# Designing a minibinder against an archaeal peptidase C-terminal domain

The target is the peptidase C-terminal archaeal/bacterial domain-containing protein from Nitrososphaerota, possibly only one domain of the full protein.

Target sequence: MSDRDSGNKETRPFTLNSTSDLKLKLRITARADLRYVVLAWYLYEVGSTTSFKTGSINEELGAVEFYLTAIPAGNWYISVLAANCNWRLIHAGRL

Starting binder, a 64-residue minibinder: MSKKEKKEKLRKKLLKRAEELYKEIKRLMKEVEYYNGKDPKKFREARKKLQEVIEELDEVSGKI

Predicted structure:
């Protein structure tokens, strides 16, 4: 599943049927000045008020990958906070 | 003051503000990560502040 945006956004929820390893692929392009590119992502289980995993990028462009291990079965989404960039997020489970 | 001088003064002010916001964002990202899994209330408060500062940085940067 992939999402495209600039600024702050949540992905559509996705389901893991079993404990899974996830790969998050981000493609990031700057809108103006590389020094001020910010992106943080937060993996939430639907209904949770705290994140299960997080990661961030500062002043980095192009393709960036994060590898998450042992994510429990359940319904999940990724919340993104971003400034000064356009981003595309693709996530893939172990399947 | 000339139109060019007024624009340059504004640009410098915005760049200075952007740098301040960027530094605060980096501090807040560490704070959010620290409280995640340790203090749900402080995590939510820090993340809310982080979101606000990120939105301000994006707005300020768009004016440069």
């Amino acid at each position: 599943m992939s999402d495209r945006d600039s600024g702050n956004k949540e992905t559509r929820p996705f389901t893991l049927n079993s404990t899974s390893d996830l790969k998050l692929k981000l493609r990031i392009t700057a809108r103006a000045d590389l020094r001020y590119v910010v992106l943080a992502w937060y993996l939430y289980e639907v209904g949770s008020t705290t994140s299960f995993k997080t990661g961030s990028i500062n002043e980095e462009l192009g393709a960036v990958e994060f590898y998450l291990t042992a994510i429990p079965a359940g319904n999940w989404y990724i919340s993104v906070l971003a400034a000064n960039c356009n981003w595309r997020l693709i996530h893939a489970g172990r399947l | 003051m000339s139109k060019k001088e007024k624009k340059e003064k504004l640009r410098k002010k915005l760049l200075k503000r952007a740098e301040e916001l960027y530094k605060e964002i980096k501090r807040l990202m560490k704070e959010v990560e620290y409280y995640n899994g340790k203090d749900p209330k402080k995590f939510r408060e820090a993340r809310k502040k982080l979101q606000e500062v990120i939105e301000e940085l994006d707005e300020v940067s768009g004016k440069i």

Nothing here was tested for binding: the structures and the effects described are all computed by a structure prediction model, not measured.

## 1. E19D and E55Q

The first mutant combined E19D on the binder's helix 1 with E55Q on its helix 2, and the pair was predicted to be neutral against the starting binder, which remained the running best. E19 had only grazed target Y36, a loop residue; D19 packed against it and formed a hydrogen bond. At the other site, E55 had hydrogen-bonded to target N8, also in a loop, whereas Q55 made only slight contact there. The binder's Y22 also lost its packing against target E59. A gain at Y36 may have offset the loss at N8, though the two changes were not separated here.

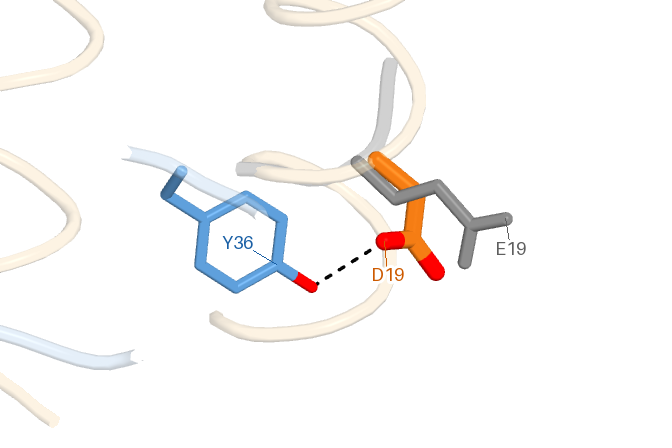
Close-up of E19D beside target Y36, with the old side chain in gray, the new one in orange and the target's residues in blue. Only one of the repeated predictions is pictured each time, with dashes for its possible hydrogen bonds; the text counts only contacts that most of the models share.

## 2. M29F

M29F, on helix 1, was predicted to be tolerated, with no real effect in either direction, so it was not carried forward. M29 packed against target S56, which lies in a strand. F29 kept that contact and added target A40, a small residue in another strand. Both side chains are nonpolar, which probably explains why the swap was accepted. The extra contact with A40 brought no predicted benefit.

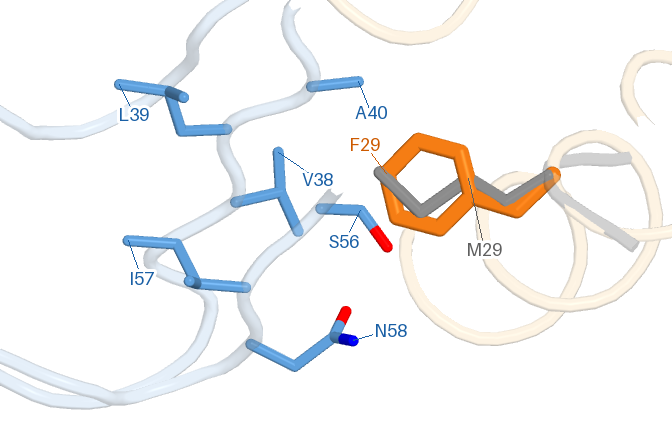
Close-up of M29F with target residues V38, L39, A40, S56, I57 and N58.

## 3. L15D and A18Y

This mutant carried two changes on helix 1, L15D and A18Y, and together they were predicted to destabilize the complex. The running best stayed as it was. L15 had lightly touched target R35 and Y36, while D15 made no lasting contact with the target at all. A18 packed against Y36; Y18 did the same and added a hydrogen bond to target N84.

Other contacts shifted too. The binder's E19 gained a hydrogen bond to Y36, M29 reached V38 and F43 reached Y44, but Y22 lost E59, I54 lost V38 and E55 lost its hydrogen bond to N8. Putting a charge where a greasy leucine had been may have contributed, but the pair leaves the blame undivided.

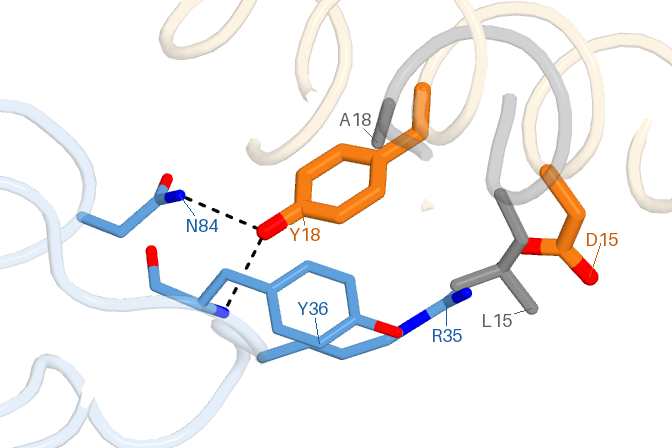
Close-up of A18Y and L15D with target residues R35, Y36 and N84.

## 4. L15M and N36A

Here L15M on helix 1 was paired with N36A in the loop between the binder's helices, and the predicted effect was negative. Neither change was kept. M15 packed against target R35, a firmer contact than L15 had made. N36 was a different matter: its side chain had hydrogen-bonded both to S51 and to the backbone of S51, in a target loop, and A36 made only slight contact with T50 and S51.

New packing by the binder's E33 on T54, and by F43 on Y44 and S51, did not rescue the mutant. Alanine's side chain cannot form hydrogen bonds, so the lost polar contacts at S51 are a likely cause, although L15M was present as well.

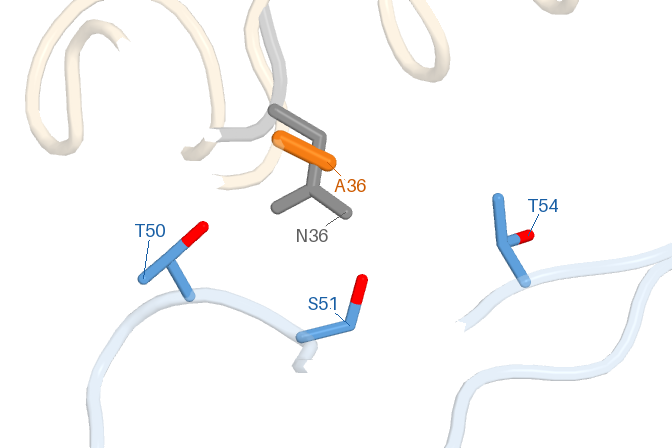
Close-up of N36A with target residues T50, S51 and T54.

## 5. L57H

L57H, on helix 2, was predicted to leave the stability of the complex essentially unchanged, and the starting binder was still the running best. L57 packed against target Y36 and against A83, a strand residue. H57 held both contacts and added a hydrogen bond from its side chain to the backbone of Y36. Elsewhere, the binder's A18 lost Y36, Y22 lost E59 and V32 lost Y42, while S61 gained packing on N84. The new polar contact may have made up for swapping a greasy side chain for a more polar one.

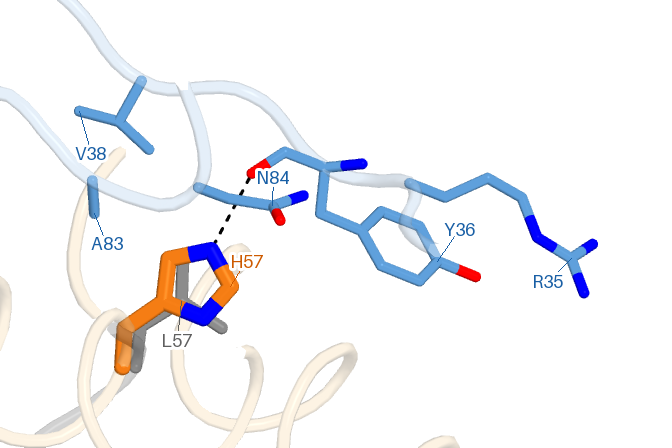
Close-up of L57H with target residues R35, Y36, V38, A83 and N84.

## 6. E55D

E55D, on helix 2, was predicted to be neutral and was not carried forward. E55 hydrogen-bonded to target N8, and D55 did the same from a side chain one carbon shorter. Since charge and hydrogen bond were both preserved, a flat result is unsurprising. The first mutant had also come out level after weakening this contact with Q55, so the prediction does not appear to depend heavily on the bond.

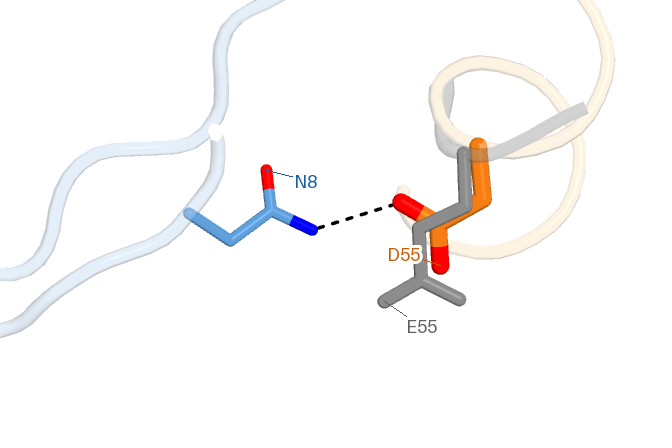
Close-up of E55D with target N8.

## 7. F43M

F43M, near the start of helix 2, was predicted to be damaging, and F43 was retained. The phenylalanine packed against target T50, in a loop. M43 left T50 and packed instead against Y42, a strand residue. The disturbance reached further: the binder's N36 lost its hydrogen bond to the backbone of S51, and D58 lost its packing on A83. Methionine is greasy but has no aromatic ring, so the missing ring is a plausible reason for the predicted loss.

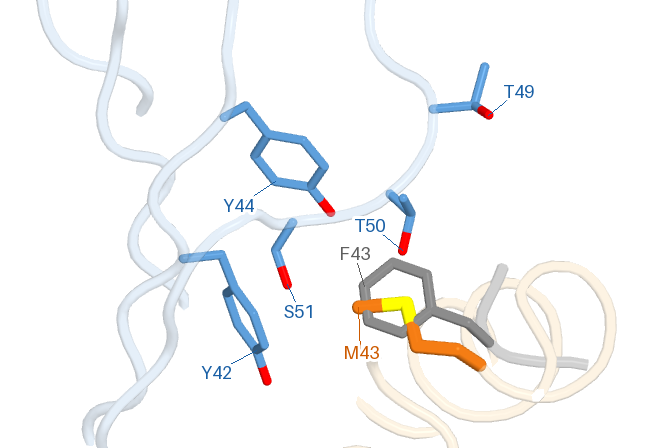
Close-up of F43M with target residues Y42, Y44, T49, T50 and S51.

## 8. I25V and E33Q

I25V and E33Q, both on helix 1, were made together and were predicted to stabilize the complex. This mutant became the running best, so both changes were carried forward. V25 packed against target V38 just as I25 had. E33 had only brushed target T54, and Q33 made no steady contact with the target.

The contacts therefore do not explain the gain: one was preserved and the other, already weak, disappeared. Nor can the benefit be assigned to either change, because they were never tried apart.

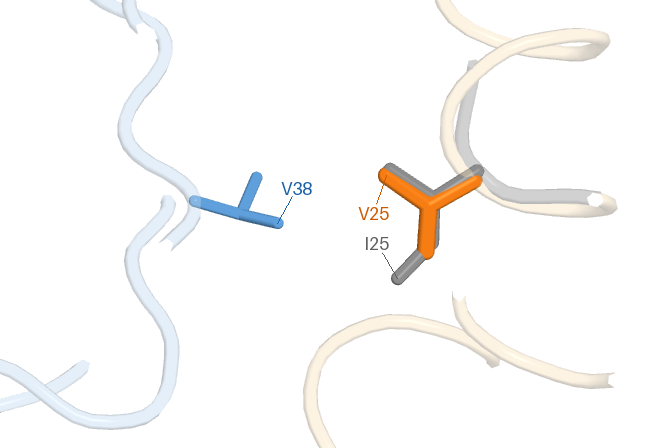
Close-up of I25V with target V38.

## 9. Q51N

Q51N, on helix 2, was tried on the new running best and was predicted to destabilize the complex, so Q51 stayed. Q51 packed against target L81, a strand residue. N51 kept that contact and formed a hydrogen bond to target N8, which on its own might look like an improvement. At the same time, however, the binder's R47 lost its packing on L81 and E55 lost its hydrogen bond to N8. The new bond seems to have come at the expense of neighboring contacts, which may be why the shorter side chain did worse.

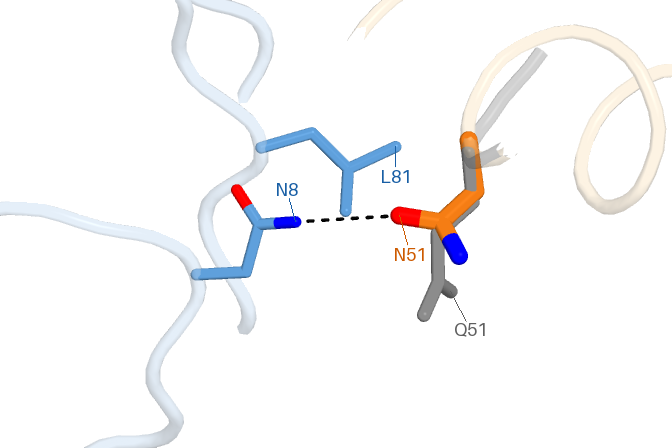
Close-up of Q51N with target residues N8 and L81.

## 10. F43Y and R47K

This mutant joined F43Y to R47K, both on helix 2, and the combined effect was predicted to be negative. The running best was unchanged. Y43 gained a hydrogen bond to target Y44 and packed against Y44, T49 and T50, a wider set of contacts than F43 had. K47 kept the hydrogen bonds that R47 had made to Y44 and S79, along with packing on Y42 and L81, but no longer packed against Y44.

The binder's P40 also lost T50, and R44 lost its hydrogen bond to T49. Those losses may have mattered, but the pair does not show which change was responsible.

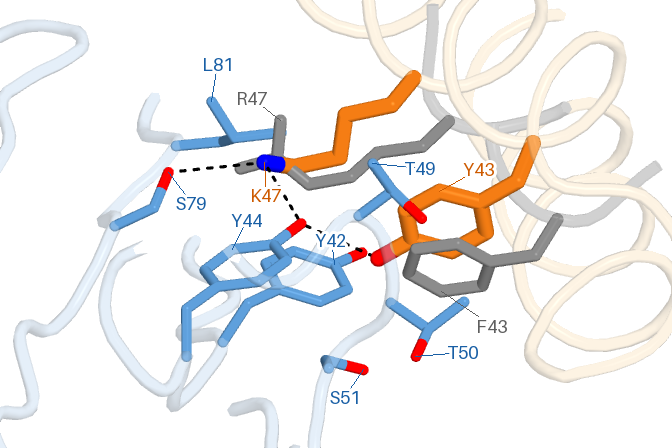
Close-up of R47K and F43Y with target residues Y42, Y44, T49, T50, S51, S79 and L81.

## 11. R47F

R47F, a single change on helix 2, was predicted to be advantageous and became the running best. R47 had packed against target Y42, Y44 and L81 while hydrogen-bonding to Y44 and S79. F47 gave up both hydrogen bonds and kept all the packing.

Nearby, the binder's F43 gained packing on T49, and the backbone of Q51 formed a hydrogen bond to N8. Against that, Y22 lost E59, N36 lost one of its two hydrogen bonds at S51, and R44 lost its bond to T49. An uncharged aromatic ring probably suits a surface of two tyrosines and a leucine better than a charged arginine does.

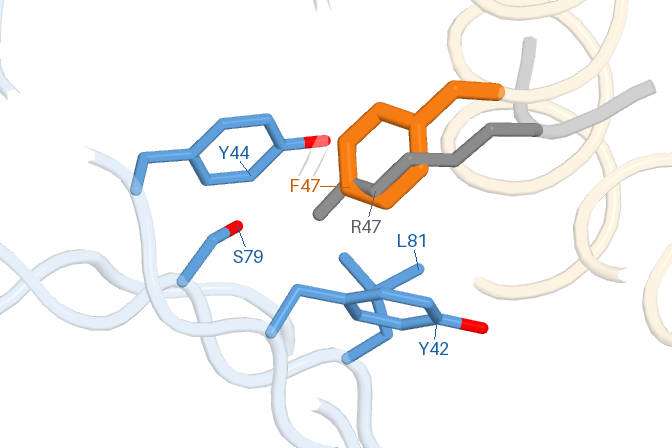
Close-up of R47F with target residues Y42, Y44, S79 and L81.

## 12. E19D

E19D, this time alone and on the new running best, was predicted to be tolerated without gain or loss. It was not adopted. By this stage E19 already packed against target Y36. D19 kept that packing and added a hydrogen bond to the same residue, while the binder's S61 exchanged its hydrogen bond to N84 for packing. Both side chains are acidic, so a small effect is reasonable, and the additional bond to Y36 appears to be worth little in the prediction.

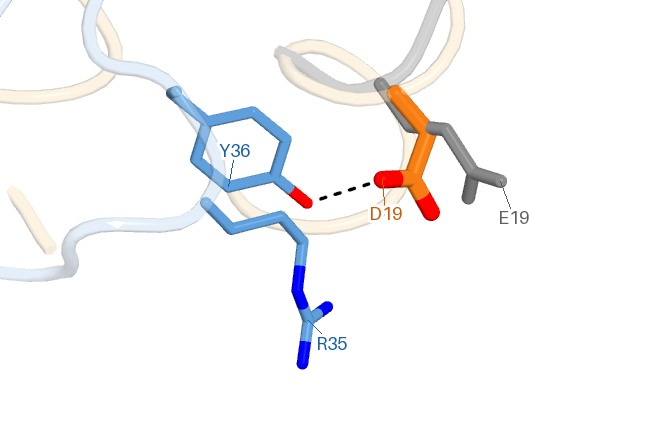
Close-up of E19D with target residues R35 and Y36.

## 13. E19D and I54V

Adding I54V on helix 2 to E19D gave a mutant whose predicted effect was again neutral, and the running best was left alone. D19 packed against target Y36, this time without a hydrogen bond. I54 had packed against V38, L81, A82 and A83, all in strands; V54 lost V38 and held the other three. S61 again traded its hydrogen bond to N84 for packing. Valine is slightly smaller than isoleucine but equally nonpolar, which may be why trimming this contact cost so little.

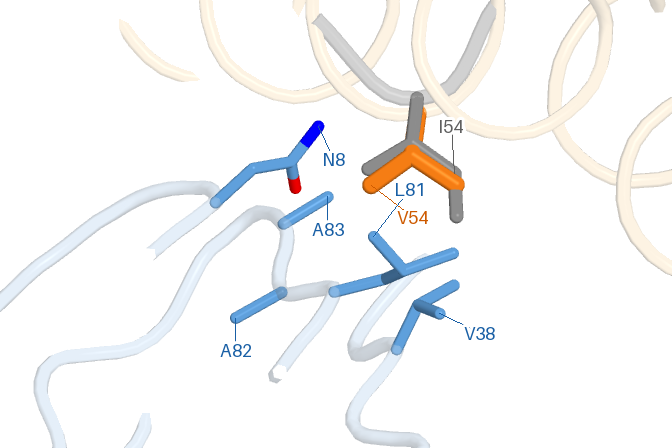
Close-up of I54V with target residues N8, V38, L81, A82 and A83.

## 14. Q51K and I54V

Q51K and I54V, both on helix 2, were predicted to be neutral as a pair, and neither was carried forward. K51 preserved what Q51 had: packing on target L81 and a hydrogen bond from its backbone to N8. V54 kept L81 and A82 but lost V38 and A83, and the binder's V32 lost Y42. With the contacts of residue 51 intact, the reduced packing around it was evidently not enough to shift the prediction.

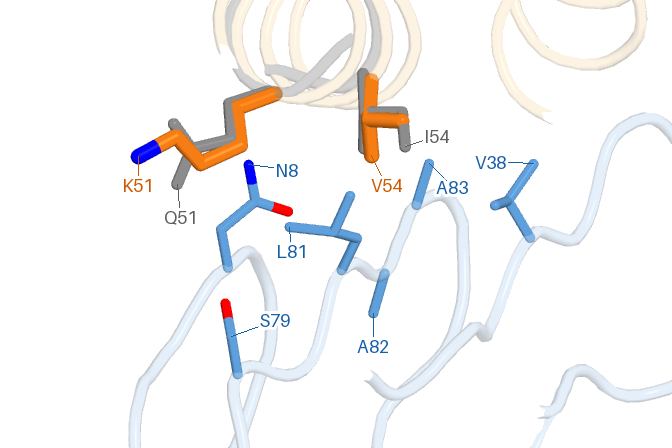
Close-up of I54V and Q51K with target residues N8, V38, S79, L81, A82 and A83.

## 15. F47E

F47E, on helix 2, was predicted to be strongly destabilizing, and F47 was kept. F47 packed against target Y42, Y44 and L81. E47 retained only Y42, and the backbone hydrogen bond from the binder's Q51 to N8 was lost as well. A negatively charged side chain is a poor replacement for an aromatic ring on this largely greasy surface, which likely accounts for much of the large predicted loss.

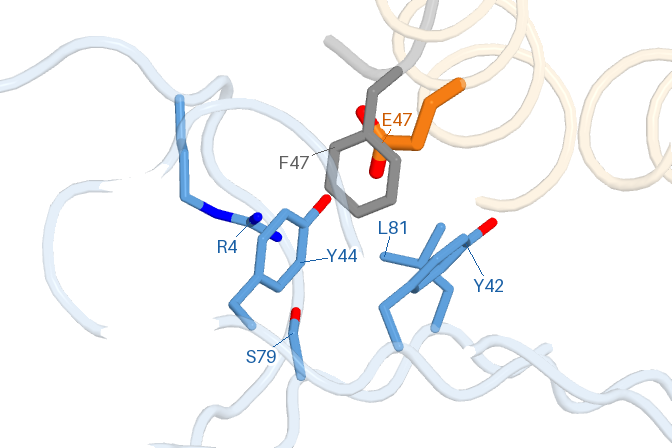
Close-up of F47E with target residues R4, Y42, Y44, S79 and L81.

## 16. Q51E and I54V

With Q51E and I54V together on helix 2, the complex was predicted to be destabilized, and the running best did not change. E51 still packed against target L81, but the backbone hydrogen bond to N8 was gone. V54 was left with A82 alone, the binder's V32 lost Y42, and F47 lost Y44. N36 did gain a hydrogen bond to S51.

The earlier mutant with K51 and the same I54V had been neutral, so in this setting glutamate was predicted to be worse than lysine. The broader loss of contacts around E51 may be the reason.

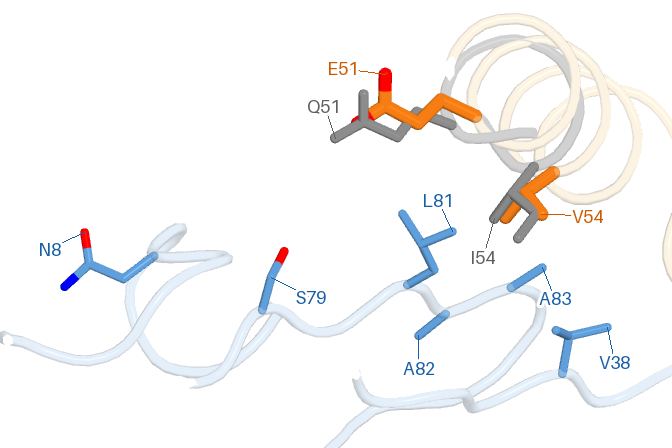
Close-up of I54V and Q51E with target residues N8, V38, S79, L81, A82 and A83.

## 17. E19D and M29H

E19D and M29H, both on helix 1, were together predicted to be highly damaging, and the mutant was set aside. D19 packed against target Y36 and hydrogen-bonded to it, as it had when tried alone. M29 had only lightly touched A40 and S56; H29 packed on S56 and hydrogen-bonded to Y42. The binder's Y22 also regained E59, through both packing and a hydrogen bond, while S61 again swapped its bond to N84 for packing.

On paper these contacts look better, so they do not explain the large loss. Because E19D alone had been neutral on the same running best, suspicion falls mainly on M29H, perhaps because histidine is more polar than methionine.

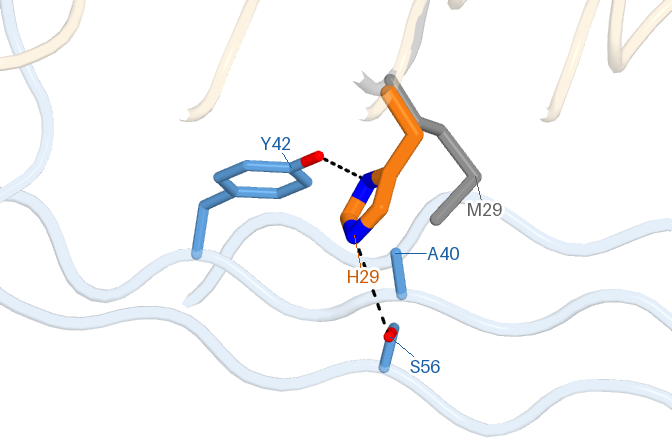
Close-up of M29H with target residues A40, Y42 and S56.

## 18. Y22K and L57S

The mutant with Y22K on helix 1 and L57S on helix 2 was predicted to be severely destabilized, and the running best stood. Y22 had packed against target Y36 and V38, and L57 against Y36 and A83. For the mutant, the model did not settle on a trustworthy placement of the binder, so its new contacts cannot be read. Both changes replaced nonpolar or aromatic surface with polar side chains where the two helices meet Y36, a likely source of trouble, but their shares cannot be separated.

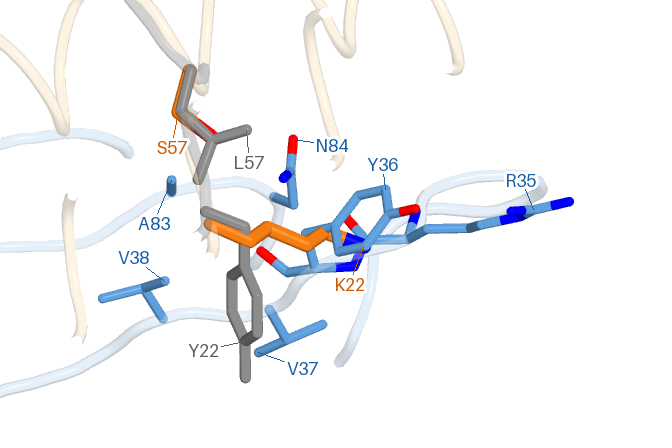
Close-up of Y22K and L57S laid onto the earlier design's pose, with target residues R35, Y36, V37, V38, A83 and N84.

## The best design

The best design overall was the R47F mutant, which also carried I25V and E33Q from the earlier round. It was predicted to bind better than the starting binder.

Final binder: MSKKEKKEKLRKKLLKRAEELYKEVKRLMKEVQYYNGKDPKKFREAFKKLQEVIEELDEVSGKI

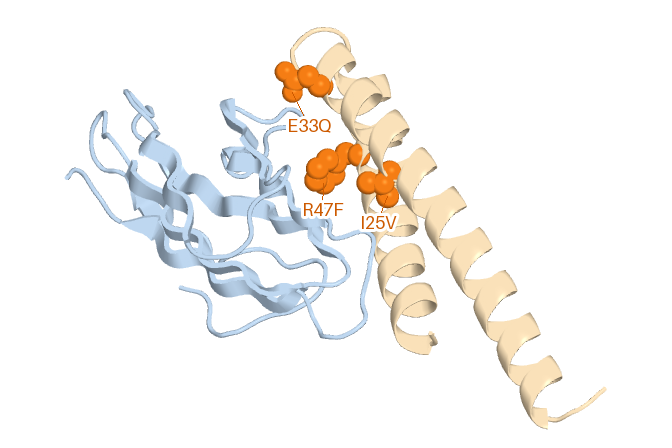
The whole final complex, with the target in pale blue, the binder in pale orange and the side chains that differ from the start as orange spheres.

## What this target wants from a binder

The predictions favor two helices that lay a mostly greasy, partly aromatic face across the target's strands, with polar contacts at the edges. The clearest lesson is at position 47, facing Y42, Y44 and L81. Phenylalanine was favored over arginine there, and glutamate was strongly disfavored. Hydrogen bonds at this site did not outweigh a good nonpolar fit.

Position 43, beside T49, T50 and Y44, favored phenylalanine over methionine. Tyrosine remains unsettled, because it was tried only alongside R47K. At position 29, methionine and phenylalanine were equivalent, while histidine is best avoided. Around V38, valine at position 25 belonged to a favorable pair, and valine at position 54 was tolerated in two of its three pairings.

Y22 and L57 cover Y36. Losing both to polar side chains was predicted to be severe, yet histidine alone at 57 was accepted, so that position is not strictly greasy. Position 51, near L81 and N8, favored glutamine over asparagine; lysine was tolerated and glutamate looked worse than lysine.

At the edges, N36 probably earns its place through S51, though its replacement was tested only together with L15M. Positions 19 and 55 were forgiving: aspartate was tolerated at both. D58, which forms a salt bridge with R31 and hydrogen-bonds to the backbone of N84, was never varied and is sensibly kept. Overall, the predictions advise against placing charge in the central greasy patch, and against judging a change by one new hydrogen bond without checking what its neighbors lose.